# Nanobody replacements against a sigma factor 70 region 4 domain

The target was the RNA polymerase sigma factor 70 region 4 type 2 domain-containing protein from Novosphingobium.

Target sequence: MSRQPSRRALLRAERRGLSRMTPFQREVFLTLRIETVSYAELARHHGVGVGEIETAFTQALLILMRCVREREPWWRRLWPW

Starting nanobody, numbered sequentially: QVKLEESGGGLVQAGGSLRLSCAASGRTSSIDLMGWFRQTPGKERELVAAINWRSGVTHYADSVKGRFTISRDNAKSTVYLQMNSLKPEDTAVYYCAAFQLVGLTNYWGPGTQVTVSS

Here is the predicted structure of the unmutated complex.
Amino acid sequence: MSRQPSRRALLRAERRGLSRMTPFQREVFLTLRIETVSYAELARHHGVGVGEIETAFTQALLILMRCVREREPWWRRLWPW
Amino acid sequence: QVKLEESGGGLVQAGGSLRLSCAASGRTSSIDLMGWFRQTPGKERELVAAINWRSGVTHYADSVKGRFTISRDNAKSTVYLQMNSLKPEDTAVYYCAAFQLVGLTNYWGPGTQVTVSS
Repeated sequence: MSRQPSRRALLRAERRGLSRMTPFQREVFLTLRIETVSYAELARHHGVGVGEIETAFTQALLILMRCVREREPWWRRLWPW
Repeated sequence: QVKLEESGGGLVQAGGSLRLSCAASGRTSSIDLMGWFRQTPGKERELVAAINWRSGVTHYADSVKGRFTISRDNAKSTVYLQMNSLKPEDTAVYYCAAFQLVGLTNYWGPGTQVTVSS
């Protein structure tokens, strides 16, 4: 039951996660999530190796994973606002 | 739907080693990230190590770098945490976790106790 937070709670967690990312992590995350762009194209655009793009994306995923976990079961059930 | 089961926890002397395993079942092809968190009483869960399921790129907490190694076996849908040079401060319940970006969903195992005695 408490394993599936509300749509609003997920959107808030995503917004928090984006705010905690470095500008580079955020750009990599959003570009790979939204656009059909290869890791190689993105690496060329930023003047970095593909490994740096992969690392940034992985770090962005980890930030989101931690943000989704925060505050949700307690506050969602007892304090909806 | 992903289920996670940890194994390999136990009691070990300081300086010793343990290897944790976490088997994932269900819709494992949709997993983006897997990792290990740990928790001591009165504290929040802290990240230990994570691995990007698709690329194999790893991330470690500073406190475990050089001592712990996370790895994966995609064919068995399993992640491992090799823990070397264990210290009493590594004592905690270790939780396997998986993350799916689609739906922003976390999955957690029930946890396995690791106790490092001096």

All structures were computed, and the effect of each replacement was inferred from those predictions rather than measured.

## CDR2 and the tip of CDR3

Round 1, S55H/L104R, was predicted to be deleterious. In CDR2, S55 had only grazed target T58, whereas histidine hydrogen-bonded to target Y39 and lay against E54. In CDR3, L104 had rested on target L10 and E14. Arginine formed a salt bridge with E14 but also approached the target's R33, so repulsion may have offset the new bonds.

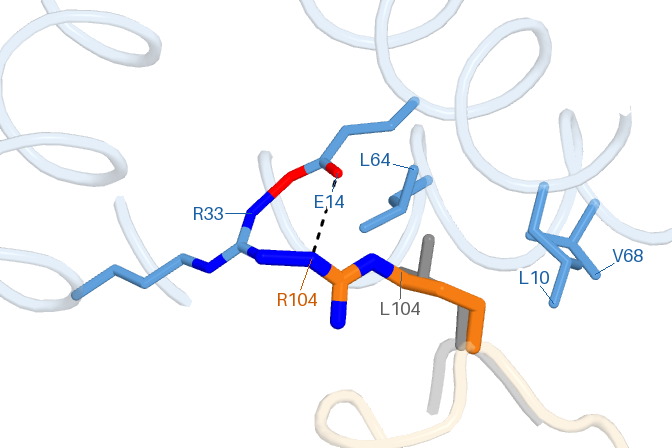
L104R near target L10, E14 and R33, with the old side chain gray, the new one orange and target residues blue. Here and below, any dashes link polar atoms that lie close in one sampled model; the description keeps to bonds found in a majority of the models.

Round 2 tried A50L/S55R/L101F/L104D and was predicted to be strongly deleterious, yielding no reliable complex. Binder A50 had sat against target L62, and L101 against target F29 and L61. Larger side chains may have crowded those spots, and aspartate risked repulsion from target E14.

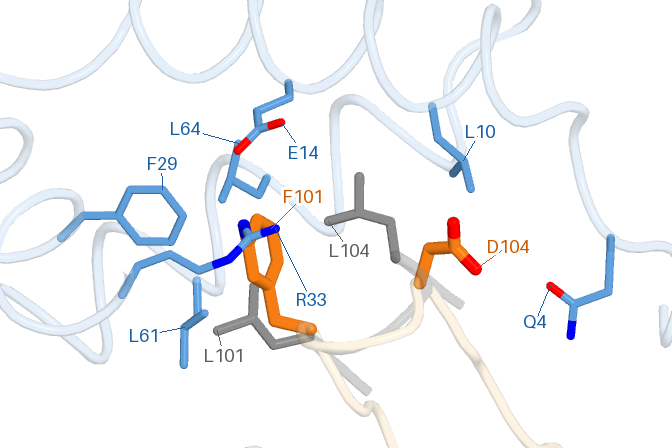
L101F and L104D with target L10, E14, F29, R33 and L61.

N52P/A98S/F99W/G103L, in round 3, was also predicted to be strongly deleterious. The model could not place this variant with confidence. Proline could not reproduce N52's hydrogen bond to target T58, and tryptophan added bulk where F99 had met target L64 and M65, but the cause remained uncertain.

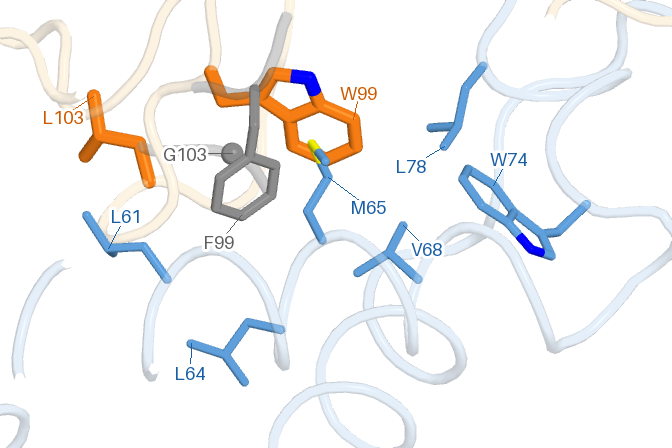
F99W and G103L with target L61, L64, M65 and V68.

## The face over the target's L61–M65 helix

In round 4, L33I/S55D/F99Y/L104A had a strongly deleterious predicted effect, with no dependable pose. CDR1's L33 had covered target L61, L62 and M65. Changing its branching, adding a hydroxyl at binder 99 and shortening 104 could each have spoiled a nonpolar fit.

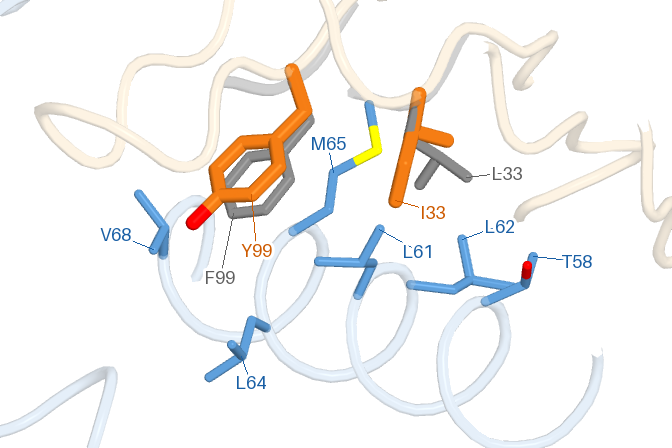
L33I and F99Y laid onto the parent's pose, with target L61, L62, L64 and M65.

Round 5, N52K/F99V/L104F/N106S, was predicted to be deleterious. The nanobody docked differently, with K52 leaving target T58 to bond to the backbone of target L32, I34 and V37. Binder F104 reached target F29, L64 and M65, taking over ground that the smaller V99 had given up. S106 lost the asparagine's hydrogen bond to the target M65 backbone.

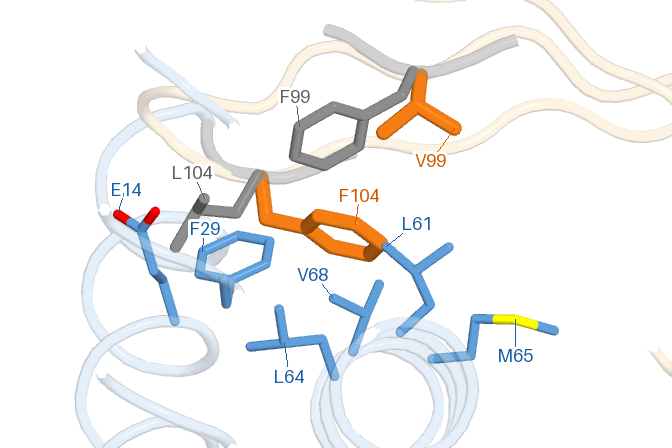
L104F and F99V with target F29, L61, L64 and M65, the old binder laid onto the new pose.

The prediction for round 6, L33K/F99V, was strongly deleterious. No convincing arrangement emerged. Both original residues had touched target M65, and putting a charge on that greasy surface while shrinking the neighboring contact plausibly undermined it.

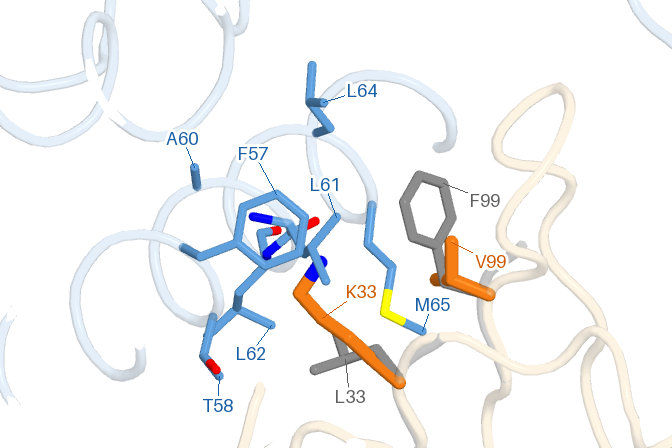
L33K and F99V laid onto the parent's pose, with target L61, L62, L64 and M65.

## CDR2 near the target's E54, and the CDR3 contacts

Round 7 combined A50T/N52D/S55R/L104I and was predicted to be strongly deleterious. Its placement was too uncertain to read contacts from. Threonine brought polarity to the spot facing target L62, and D52 put an acid in a loop near target E54, either of which might have hurt.

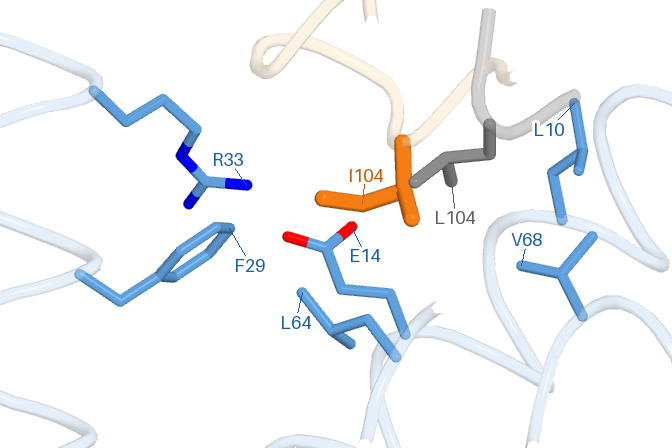
L104I with target L10, E14 and R33.

For round 8, V57H/L104K, the predicted effect was strongly deleterious. Binder V57 had leaned on target E54 and T58, while histidine kept E54 and hydrogen-bonded to target T55. Like arginine earlier, K104 paired with target E14 at the price of nearing R33. The contacts did not explain so large a drop.

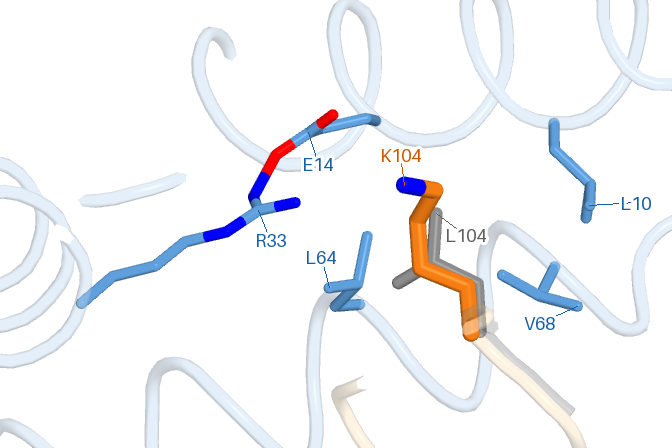
L104K with target L10, E14 and R33.

Round 9, N52L/V57T/L101V/N106V, was predicted to be beneficial and became the parent. L52 exchanged a hydrogen bond to target T58 for packing against target Y39, E54 and F57, where the two aromatic rings offered a natural partner for leucine. T57, similar in shape to valine, added a hydroxyl that bonded to target E54.

In CDR3, V101 kept target F29 and L61 and added R33, while V106 lay against target M65 instead of bonding to its backbone. Framework R45 traded an unfavorable approach to target R69 for a backbone hydrogen bond with it. No single replacement could be credited.

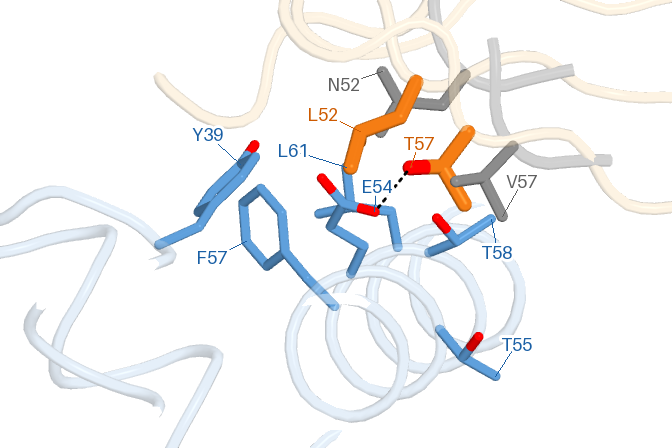
N52L and V57T with target Y39, E54, F57 and T58.

Round 10 made L33F/L52N/T57V/T105M, predicted to be strongly deleterious. The pose shifted, and although F33 reached target M65, the two CDR2 reversions gave up leucine's packing and threonine's bond to target E54. N52 bonded to target Y39 and T58 instead, M105 merely brushed target Q4, and binder R45 again faced the like charge of R69. This was consistent with the CDR2 pair having mattered in round 9.

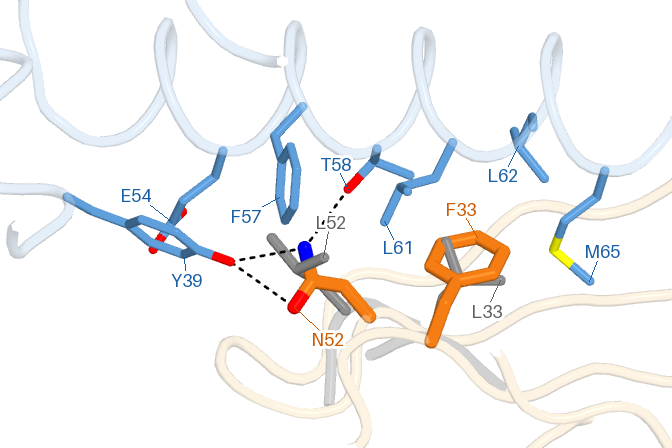
L52N and L33F with target Y39, F57, T58, L61, L62 and M65.

S55G/F99L, tested in round 11, was predicted to be deleterious. Glycine gave up the serine's packing on target Y39 and E54, and L99 held target L61 and M65 but no longer reached L64. Binder A50, T57 and V106 also lost packing, suggesting a looser interface overall.

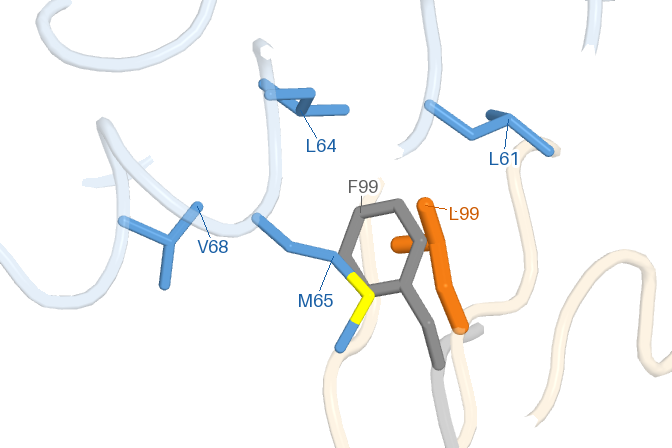
F99L with target L61, L64 and M65.

Round 12, A50D/L52F/L104A/Y107N, came out as strongly deleterious in the prediction, without a trustworthy pose. Aspartate placed a charge where alanine had met target L62, and A104 removed most of the side chain that had covered target L10 and E14. Both were plausible liabilities, as was extra bulk at binder 52.

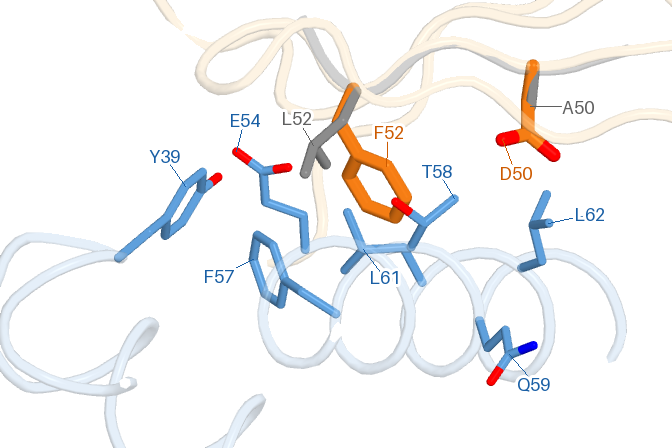
L52F and A50D laid onto the parent's pose, with target Y39, E54, F57 and L62.

In round 13, L52H/F99L/G103L/V106L was predicted to be strongly deleterious. Docking was again unresolved. Histidine made the contact with target Y39 and F57 more polar, and three simultaneous replacements may have reshaped CDR3.

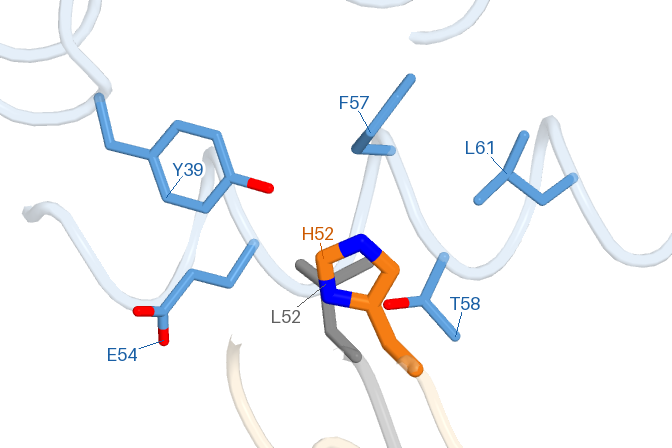
L52H with target Y39, E54 and F57.

Round 14, S55G/T105S, was predicted to be beneficial, and both replacements were carried forward. G55 only skimmed target Y39 and E54, and binder 105 had no stable contact before or after. Elsewhere, binder R54 gained a backbone hydrogen bond with target Y39 and binder H59 bonded to target Q59, while A50, V101 and L104 each lost some packing. Glycine may have let CDR2 settle differently, though round 11 showed that it did not guarantee a gain.

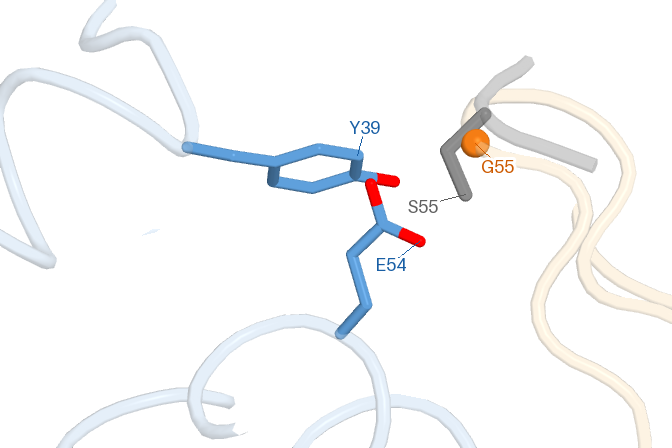
S55G with target Y39 and E54.

With L52R/H59L, round 15 was predicted to be strongly deleterious. R52 bonded to target Y39 and still touched F57, but introduced a charge where leucine had packed. Binder L59 lost the histidine's bond to target Q59 and its contact with L62, resting on target T58 and Q59 instead. Binder R54's bond to Y39 also disappeared.

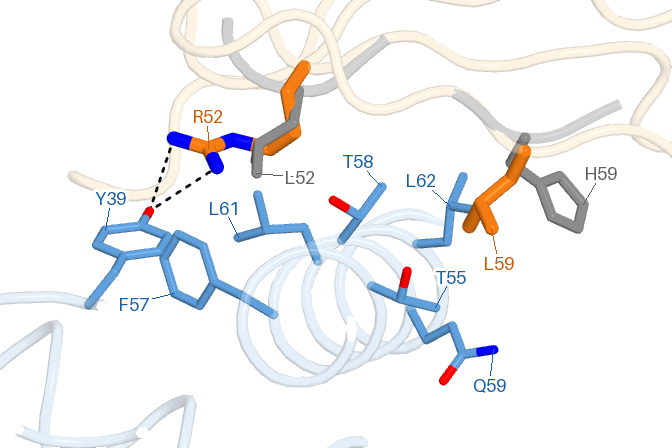
L52R and H59L with target Y39, F57, T58, Q59 and L62.

## CDR3 from the central loop to its base

Round 16 introduced F99L/V102R/G103P/S105A, which was predicted to be beneficial and gave the next parent. Binder V102 had made no lasting contact, but arginine stretched along target L32, R33 and E35, hydrogen-bonding to T36 and the backbone of R33 and I34. Arginine's length and multiple donors suited that stretch, making it the likeliest contributor, although it was never tested alone.

L99 this time retained target L61, L64 and M65, and A105 lightly touched target L10. P103 had no persistent contact but may have stiffened the loop. Binder D32 also gained packing on target F57 and R45 bonded to target S2, while H59 lost its bond to target Q59.

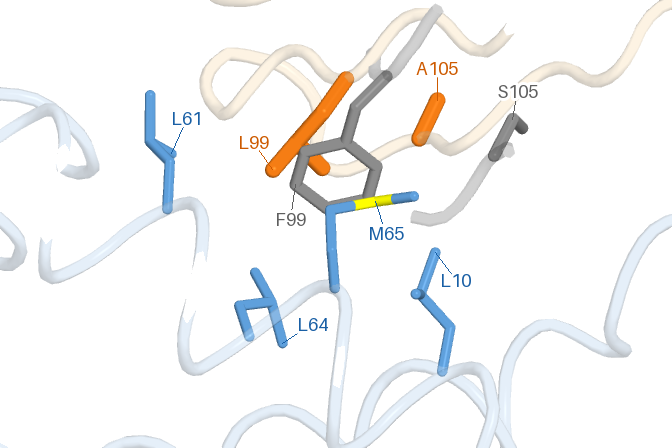
F99L and S105A with target L10, L61, L64 and M65.

Round 17, M34V/R54K/T57V/V106F, was predicted to be neutral, so the parent stayed. Binder 34 remained off the interface, and K54 lay on target Y39 as arginine had. V57 lost the hydrogen bond to target E54, while F106 added target P5 to the valine's contacts with M65 and V68. Gains and losses may have cancelled.

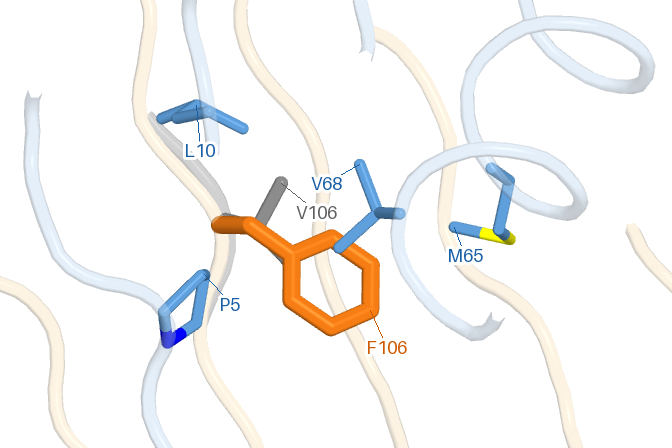
V106F with target P5, M65 and V68.

The L52F/V106Y pair in round 18 was predicted to be deleterious. F52 left target Y39, E54 and F57 for T58 and L61, while Y106 spread over target P5, M65, V68 and R69. Since an aromatic at binder 106 had been tolerated in round 17, the displaced contact at 52 was the likelier cause.

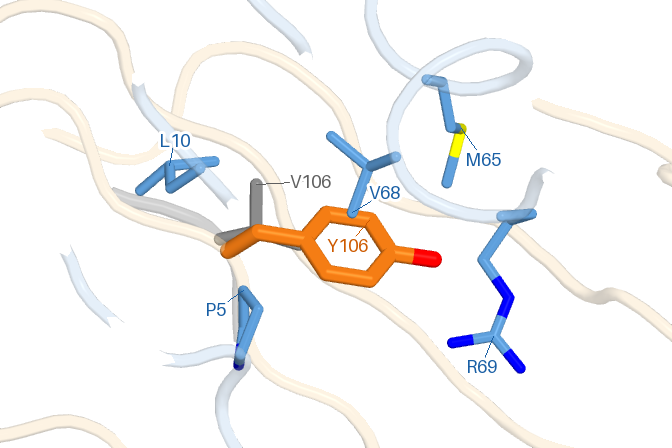
V106Y with target P5, M65, V68 and R69.

Round 19, L52N/L104E/V106I/Y107K, had a deleterious predicted effect. N52 again bonded to target Y39 and T58 but lost contact with F57. E104 mirrored the earlier basic replacements, forming a salt bridge with target R33 while approaching the like charge of E14. I106 added target L10, and binder 107 still only grazed target Q4.

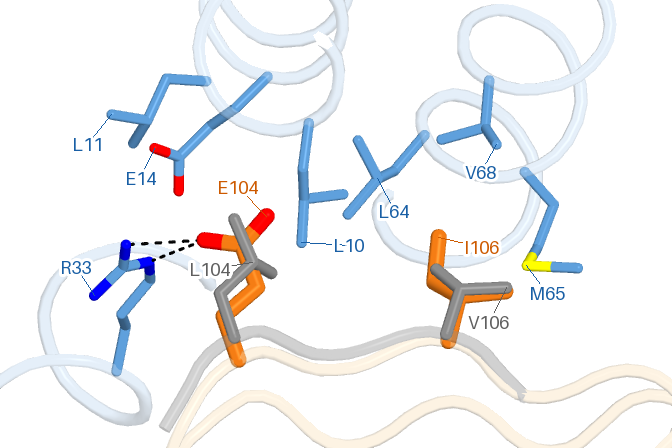
L104E and V106I with target L10, E14, R33, M65 and V68.

## The complete interface

The best design came from round 16 and combined the replacements of rounds 9, 14 and 16. Its interface was modelled with confidence, and it was predicted to be a large improvement on the start.

Final nanobody: QVKLEESGGGLVQAGGSLRLSCAASGRTSSIDLMGWFRQTPGKERELVAAILWRGGTTHYADSVKGRFTISRDNAKSTVYLQMNSLKPEDTAVYYCAALQVRPLAVYWGPGTQVTVSS

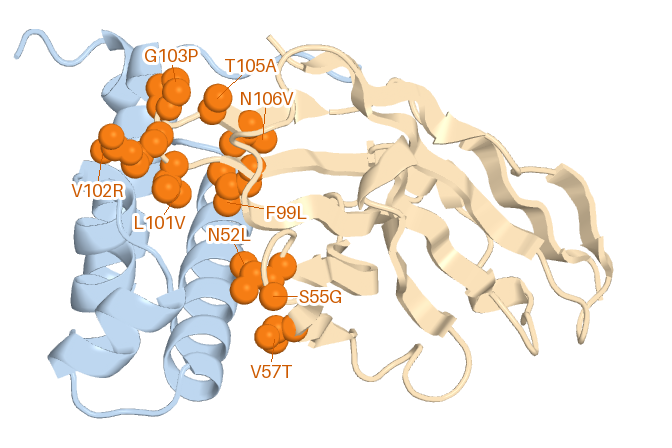
The final complex, with the target pale blue, the binder pale orange and side chains that differ from the start as orange spheres.

The predictions favored nonpolar coverage of the target helix spanning L61 to V68, supplied by binder L33, F37, L47, L99 and V106, with help from H59 and W108. Leucine or phenylalanine served at 99, and 106 appeared to have room for a larger hydrophobe. In CDR2, they favored leucine at 52 against target Y39 and F57, alongside a flexible G55 and a T57 hydroxyl for target E54. In CDR3, they favored compact V101 against target F29 and R102 reaching target residues 32 to 36.

Leucine was also preferred at binder 104, between target E14 and R33, where either charge gained one partner and faced repulsion from the other. The predictions argued against charged, polar or aromatic replacements for L52, and against altering L33 or enlarging A50. Because replacements always came in groups, these preferences remained inferences, but added hydrogen bonds and salt bridges repeatedly failed to improve a design when they disturbed existing nonpolar contacts.